# Nanobody Mutations Against a ComFB Family Protein

The target is a late competence development ComFB family protein from Cyanobacteriota.

Target sequence: MDLYLNALESLVAQEVERQLQNLPPALVAYINSAQAIAYALNRLPPLYATSEEGWNKQQQKAKTQLAQQIESAVKSGLNAVLQNPLKPSTPLQLPPQTAEKYDRQILVNCPQYASVQLWP

Starting nanobody, numbered straight along the chain: EVQLVESGGGLVQAGGSLRLSCVASGIISEDNAMAWYRQPPGNERDWVATIFGEKTLYADSVKGRFTVSRDNAKNTLYLQMNSLEPEDTATYYCWDFLLDIWGQGTLVTVSS

The structures here are computed, and whether a mutation helps or hurts binding was judged by a structure prediction model's view of the interface, never by a laboratory measurement.

## 1. N32Y/L57W/L98A

Does N32Y/L57W/L98A make this binder stickier to the target?

No, far less sticky, the model predicts, so the parent stays as it is. In the parent, the binder's Asn32 (CDR1) hydrogen-bonds to target Asn79, Leu57 (CDR2) lies against Ala26, Leu27 and Tyr30, and Leu98 (CDR3) rests on Lys75 and Asn79. With all three replaced, the model cannot settle on a placement, so there are no new contacts to read. The shared result does not say which mutation is to blame.

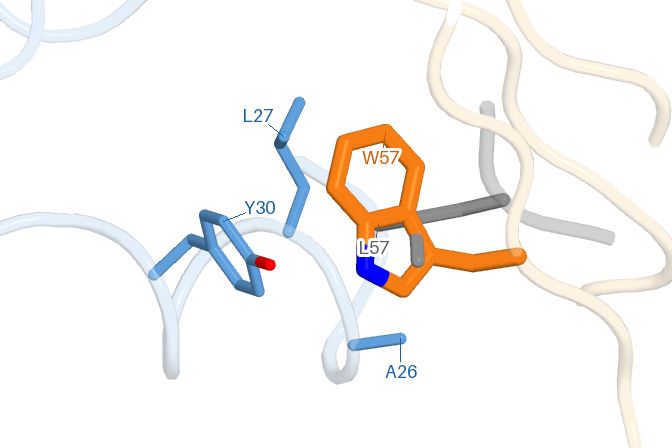
Close-up of L57W, with the old side chain in gray, the new one in orange and the target's Ala26, Leu27 and Tyr30 in blue. These views use one predicted model apiece and draw its polar contacts as dashes; the text follows the consensus of the predictions, so the two can differ.

## 2. A33T

Please excuse the basic question, but what does A33T do to affinity for the target?

It raises it, by prediction, and the mutation is carried forward. Ala33, in CDR1, only brushes the target's Asn79 and Leu82. Thr33 hydrogen-bonds to Asn79 and Gln83, and its backbone also bonds to Asn79. Nearby, the backbones of binder Asp31 and Gly53 gain hydrogen bonds to Asn79 and Gln83 respectively. A likely reason is that threonine brings a hydroxyl group to a polar patch, where alanine has nothing to offer.

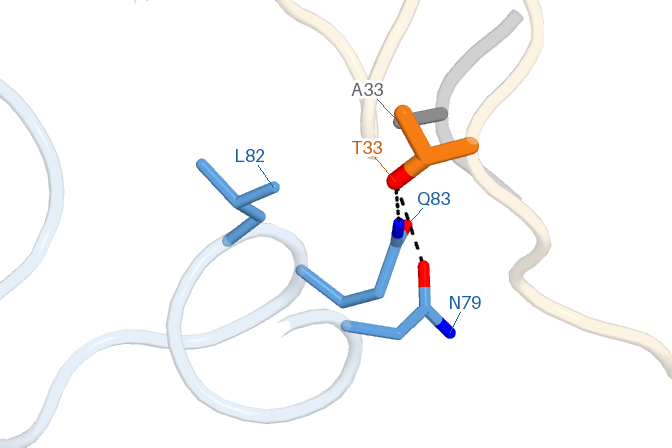
Close-up of A33T beside the target's Asn79, Leu82 and Gln83.

## 3. T33A/K55N

Characterise the effect of T33A/K55N on binding to the target.

Neutral: predicted binding is about unaltered, and the parent keeps Thr33 and Lys55. Ala33 retains the backbone bond to target Asn79 and touches Leu82, but the threonine's other bonds to Asn79 and Gln83 are gone, as are the backbone bonds from Asp31 and Gly53. In CDR2, Lys55 leaves Tyr30, and Asn55 just grazes Pro85. Meanwhile binder Asn32 regains a bond to Asn79 and Phe52 reaches Pro85. These gains may offset the losses, though the contacts cannot prove it.

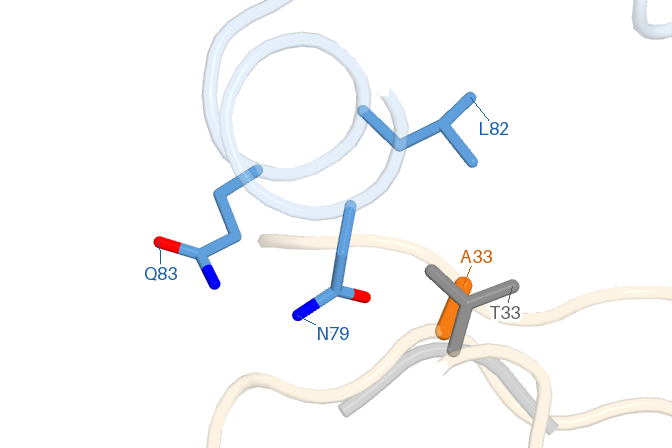
Close-up of T33A beside the target's Asn79, Leu82 and Gln83.

## 4. L57W

Does L57W make this binder stickier to the target?

No, it is predicted to be far less sticky, and Leu57 stays in the parent. This CDR2 leucine nestles against the target's Ala26, Leu27 and Tyr30, a largely nonpolar surface. With tryptophan, the model finds no placement it can trust. The probable problem is size: tryptophan is also nonpolar, but much bulkier than leucine. Here the mutation stands alone, so the large loss belongs to it.

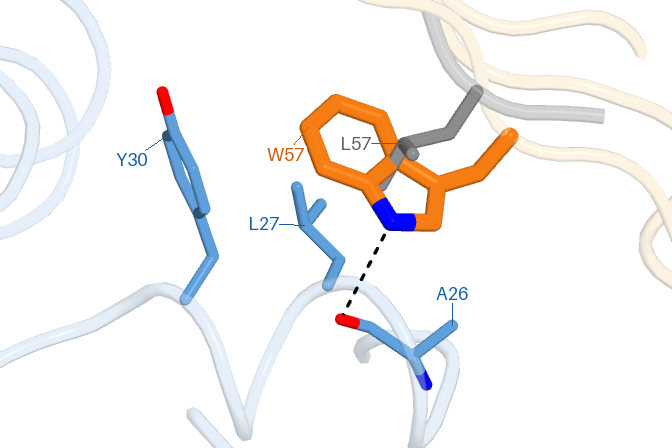
Close-up of L57W beside the target's Ala26, Leu27 and Tyr30.

## 5. G53L/L57I/D100E

Please excuse the basic question, but what does G53L/L57I/D100E do to affinity for the target?

It reduces it, the model expects, and none of the three is kept. Gly53 (CDR2) loses its backbone bond to target Gln83, and Leu53 merely skims Leu82, Gln83 and Pro85. Ile57 keeps leucine's contacts with Ala26, Leu27 and Tyr30. In CDR3, Glu100 forms a salt bridge with Lys75, as opposite charges can. Yet Asp31 and Thr33 lose their backbone bonds to Asn79, and these losses may outweigh the salt bridge. No single mutation can be held responsible.

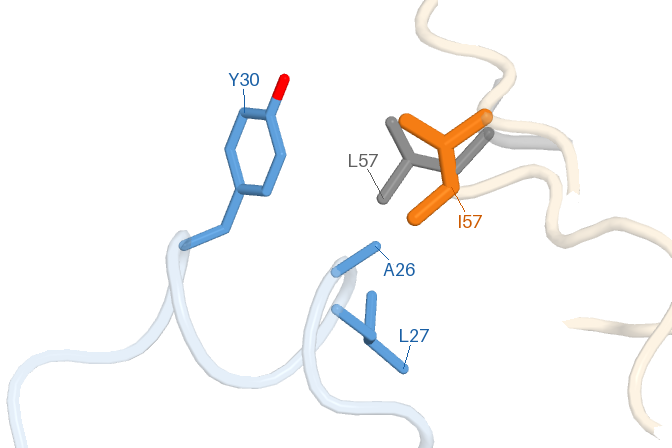
Close-up of L57I beside the target's Ala26, Leu27 and Tyr30.

## 6. N32Q/T50R/D100E

Characterise the effect of N32Q/T50R/D100E on binding to the target.

Strongly unfavourable: predicted binding suffers badly, and the parent is unchanged. Beforehand, binder Asn32 grazes Asn79 and Gln83, Thr50 (CDR2) sits against Leu27, and Asp100 lightly touches Lys75. Afterwards none of the three new side chains has a dependable position. Arginine's size and charge may suit the spot beside nonpolar Leu27 poorly, but the trio was changed together, so that remains a guess.

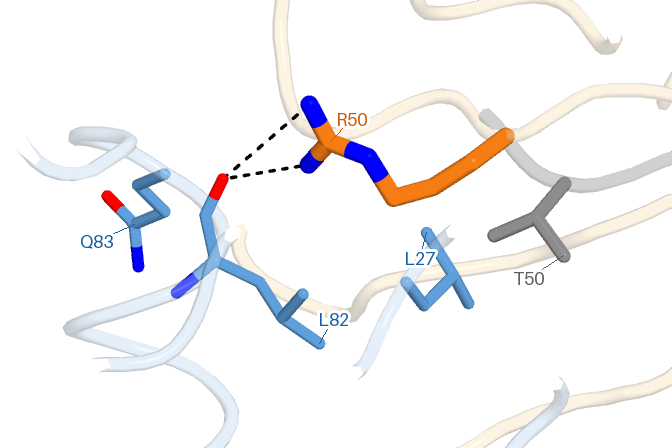
Close-up of T50R beside the target's Leu27, Leu82 and Gln83.

## 7. K55R/F97L

Does K55R/F97L make this binder stickier to the target?

Yes, stickier by prediction, and both mutations join the parent. Arg55 keeps lysine's contact with target Tyr30 and adds Pro85. In CDR3, Phe97 touches Leu23, Lys75, Leu78 and Asn79, while the smaller Leu97 holds only Leu23 and Asn79. Around it, Leu98 trades Lys75 for Ser76, and Asp100 settles against Lys75, though near the like-charged Glu71. Perhaps the smaller leucine leaves Asp100 room to approach Lys75. How the benefit divides between the two mutations is unknown.

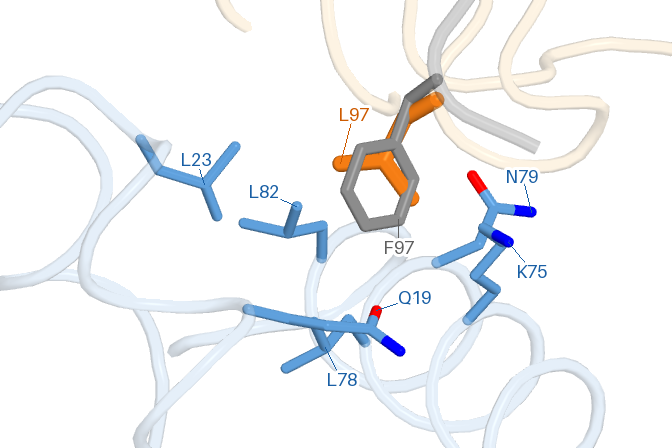
Close-up of F97L beside the target's Gln19, Leu23, Lys75, Leu78, Asn79 and Leu82.

## 8. R55N/W95M/L98H

Please excuse the basic question, but what does R55N/W95M/L98H do to affinity for the target?

It reduces it greatly, according to the model, so the parent keeps Arg55, Trp95 and Leu98. Asn55 loses Tyr30 and only skims Pro85. Trp95, a CDR3 residue lying on target Leu23, gives way to a methionine with no lasting contact. His98 still rests on Ser76 and Asn79, while neighbouring Leu97 lets go of Asn79. Losing the broad tryptophan surface from Leu23 may matter most, but the three mutations cannot be separated.

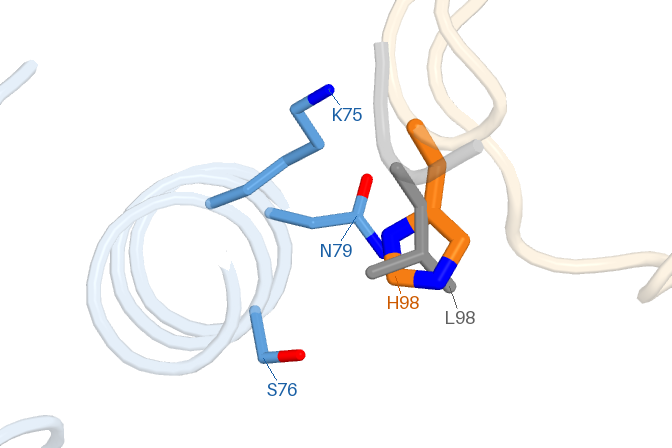
Close-up of L98H beside the target's Lys75, Ser76 and Asn79.

## 9. L57F/L98Y

Characterise the effect of L57F/L98Y on binding to the target.

Strongly unfavourable: binding is predicted to suffer heavily, and both leucines remain in the parent. Leu57 had covered the target's Ala26, Leu27 and Tyr30, and Leu98 had rested on Ser76 and Asn79. Neither new aromatic ring receives a reliable placement. Both are larger than leucine, so crowding is a reasonable suspicion, but this pair cannot show at which position.

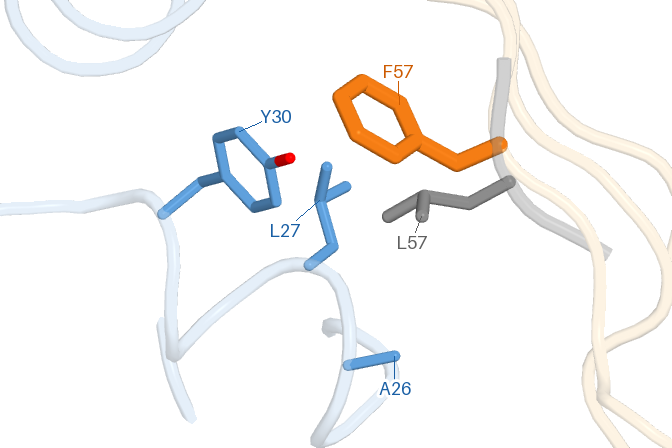
Close-up of L57F beside the target's Ala26, Leu27 and Tyr30.

## 10. E30P/N32H/L98V

Does E30P/N32H/L98V make this binder stickier to the target?

Yes, the model predicts a stickier binder, and all three mutations enter the parent. Residue 30, in CDR1, has no lasting target contact as glutamate or as proline. His32 grazes Asn79 and Gln83 just as Asn32 did. Val98 keeps Asn79 but gives up Ser76, while Leu97 shifts from Asn79 to Lys75. These modest changes do not clearly explain the improvement, and the credit cannot be assigned to any one of the three.

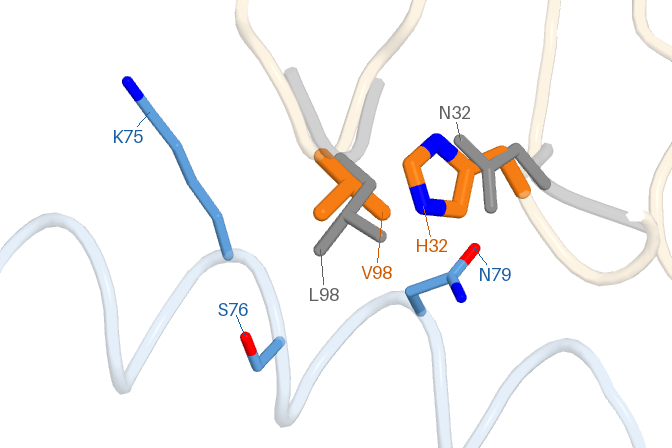
Close-up of L98V and N32H beside the target's Lys75, Ser76 and Asn79.

## 11. D31N

Please excuse the basic question, but what does D31N do to affinity for the target?

It leaves it about the same, by prediction, and the parent keeps Asp31. This CDR1 residue bonds through its backbone to target Asn79 and Gln83, and its side chain lies against Gln83. Asn31 does all of this too. The two side chains are similar in size, and the aspartate's negative charge seems to add little here.

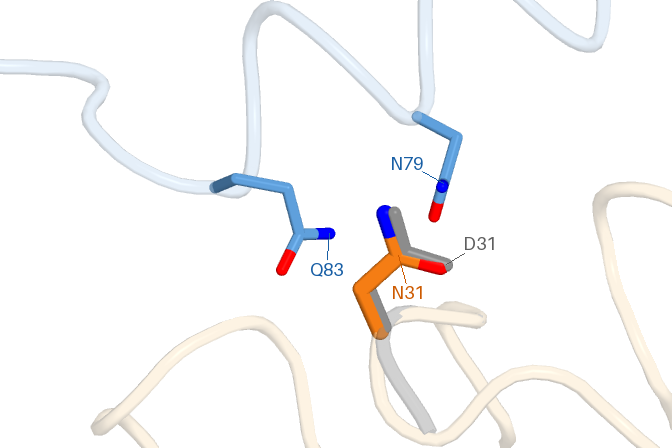
Close-up of D31N beside the target's Asn79 and Gln83.

## 12. R55L

Characterise the effect of R55L on binding to the target.

Neutral: predicted binding is about unaltered, and Arg55 stays in the parent. Leu55 keeps arginine's contacts with Tyr30 and Pro85 and adds Leu86. Elsewhere in the binder, Trp47 picks up Ala26 and Phe52 picks up Pro85. The contacts do not show why these additions bring no gain. The positive charge, at least, appears dispensable at this position.

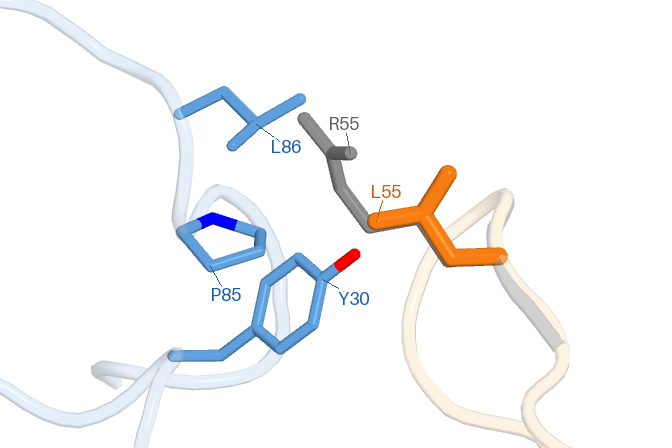
Close-up of R55L beside the target's Tyr30, Pro85 and Leu86.

## 13. L97D

Does L97D make this binder stickier to the target?

No, far less sticky in the model's estimate, so Leu97 remains. In the parent this CDR3 side chain touches the target's Leu23 and Lys75. Asp97 gets no trustworthy placement. An acid might have paired with Lys75, but a charge probably sits badly against nonpolar Leu23. As a lone mutation, it carries the whole of this large predicted loss.

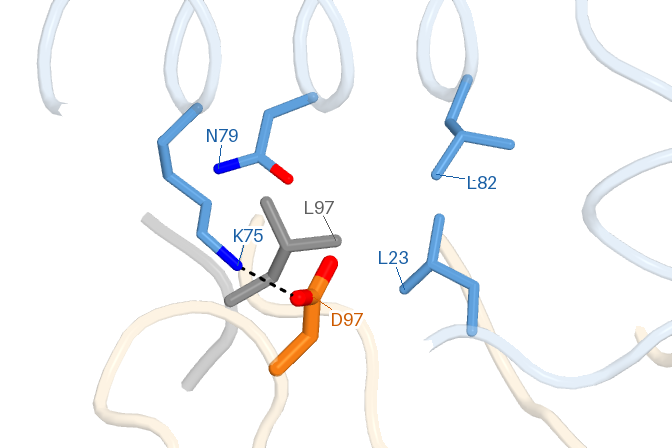
Close-up of L97D beside the target's Leu23, Lys75, Asn79 and Leu82.

## 14. V98Y

Please excuse the basic question, but what does V98Y do to affinity for the target?

It reduces it sharply, the model predicts, and the parent keeps Val98. Yet Tyr98 touches both Ser76 and Asn79, where valine touches only Asn79. Binder Trp47 also gains Ala26, and Leu97 exchanges Lys75 for Asn79. The contact list therefore does not account for so large a drop. Tyrosine's greater bulk may strain the loop, but that is only an inference.

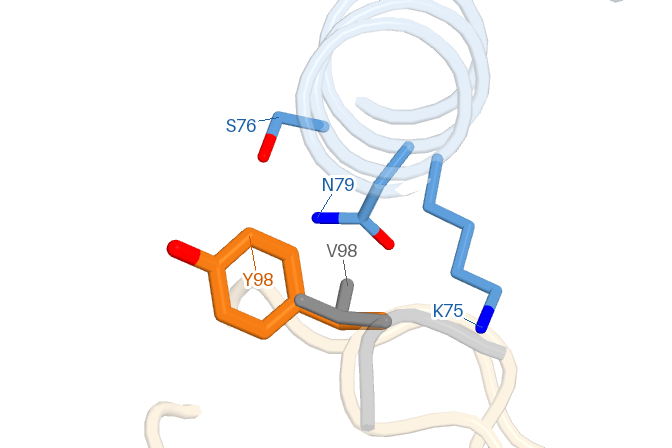
Close-up of V98Y beside the target's Lys75, Ser76 and Asn79.

## 15. G53Q/D100L

Characterise the effect of G53Q/D100L on binding to the target.

Strongly unfavourable: binding is predicted to suffer greatly, and neither mutation is kept. Gly53 had offered a backbone bond to target Gln83. Asp100 had formed a salt bridge with Lys75, despite lying near the like-charged Glu71. Neither replacement has a clear position. Leucine has no charge with which to pair with Lys75, a plausible part of the loss, but Gly53 changed at the same time.

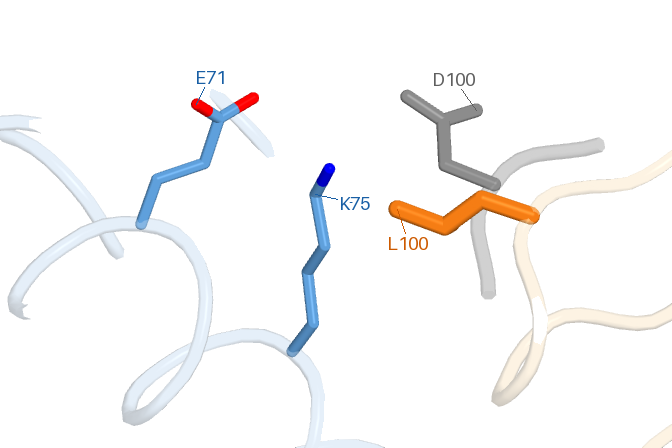
Close-up of D100L beside the target's Glu71 and Lys75.

## 16. L57K

Does L57K make this binder stickier to the target?

No, less sticky by prediction, and Leu57 stays. Lys57 still touches target Tyr30 and gains a hydrogen bond to it, but lets go of Ala26 and Leu27. Elsewhere, Trp47 reaches Ala26 and Leu97 swaps Lys75 for Asn79. The new bond apparently does not repay the loss of nonpolar contact, since a charged lysine suits Ala26 and Leu27 less well than leucine does.

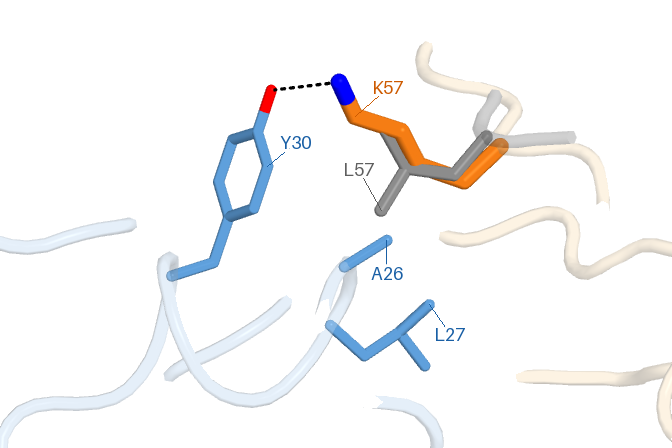
Close-up of L57K beside the target's Ala26, Leu27 and Tyr30.

## 17. D31I/T33Y/L57Y

Please excuse the basic question, but what does D31I/T33Y/L57Y do to affinity for the target?

It reduces it severely, according to the model, and the parent is unchanged. Asp31 and Thr33 had both bonded to target Asn79 and Gln83, with Thr33 also touching Leu82, while Leu57 had covered Ala26, Leu27 and Tyr30. None of the replacements is placed with confidence. Two large tyrosines may crowd the interface, though the contributions cannot be told apart.

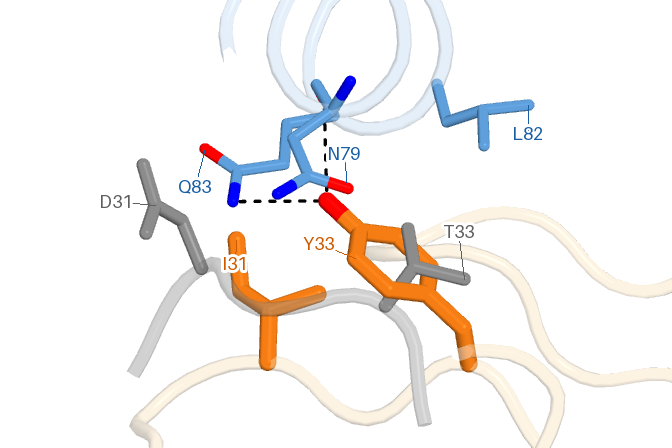
Close-up of T33Y and D31I beside the target's Asn79, Leu82 and Gln83.

## 18. D31T/H32P/L57M

Characterise the effect of D31T/H32P/L57M on binding to the target.

Unfavourable: predicted binding suffers, and the parent stands. Thr31 keeps a backbone bond to target Gln83 but loses the one to Asn79, along with its side chain's contact with Gln83. Pro32 grazes Asn79 and Gln83 as histidine did, and Met57 retains all of leucine's contacts. The visible loss is thus at position 31, which may explain the result, although three mutations arrived together.

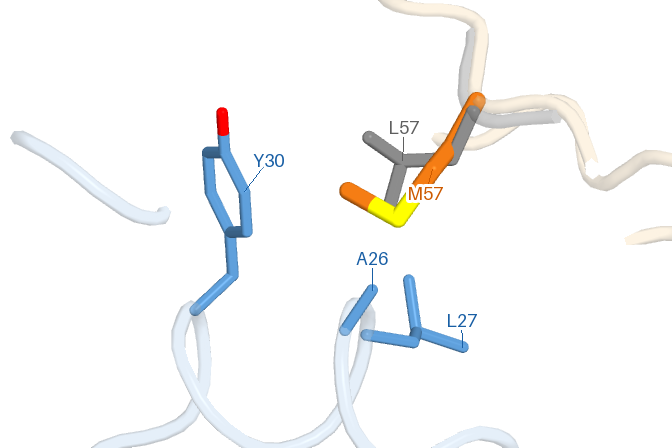
Close-up of L57M beside the target's Ala26, Leu27 and Tyr30.

## The best binder

Which design comes out on top? It is the parent as it stood after candidate 10, carrying E30P, N32H, A33T, K55R, F97L and L98V. It is predicted to bind far better than the starting nanobody.

Best design: EVQLVESGGGLVQAGGSLRLSCVASGIISPDHTMAWYRQPPGNERDWVATIFGERTLYADSVKGRFTVSRDNAKNTLYLQMNSLEPEDTATYYCWDLVLDIWGQGTLVTVSS

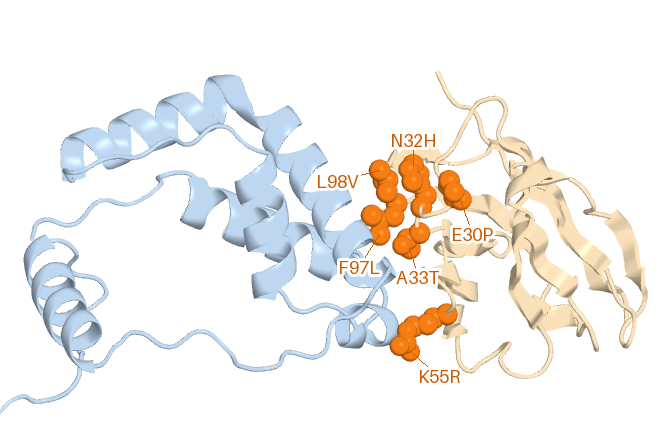
The whole final complex, with the target in pale blue, the binder in pale orange and the side chains that differ from the start as orange spheres.

## What this target wants from a binder

What do the predictions favor? First, a leucine at 57, against the target's Ala26, Leu27 and Tyr30. Tryptophan and lysine each lose on their own; isoleucine, phenylalanine, tyrosine and methionine appear only in losing combinations. Avoid bulk and charge there.

In CDR3, keep a medium-sized nonpolar residue at 97, near Leu23 and Lys75, and avoid aspartate. Valine at 98 belongs to a favourable trio, while tyrosine alone is strongly disfavoured. Trp95 on Leu23 and Asp100 beside Lys75 look worth keeping, though their replacements were never judged alone.

Around Asn79 and Gln83, favor small polar residues and backbone hydrogen bonds. Threonine at 33 helps by itself, but its reversal alongside K55N costs little, so its value is uncertain. Asparagine serves as well as aspartate at 31. Gly53 offers a backbone bond to Gln83, and both combinations that replace it lose.

Position 55 is forgiving: arginine and leucine are predicted to do about equally well beside Tyr30 and Pro85. And a longer contact list is no guarantee, as V98Y shows.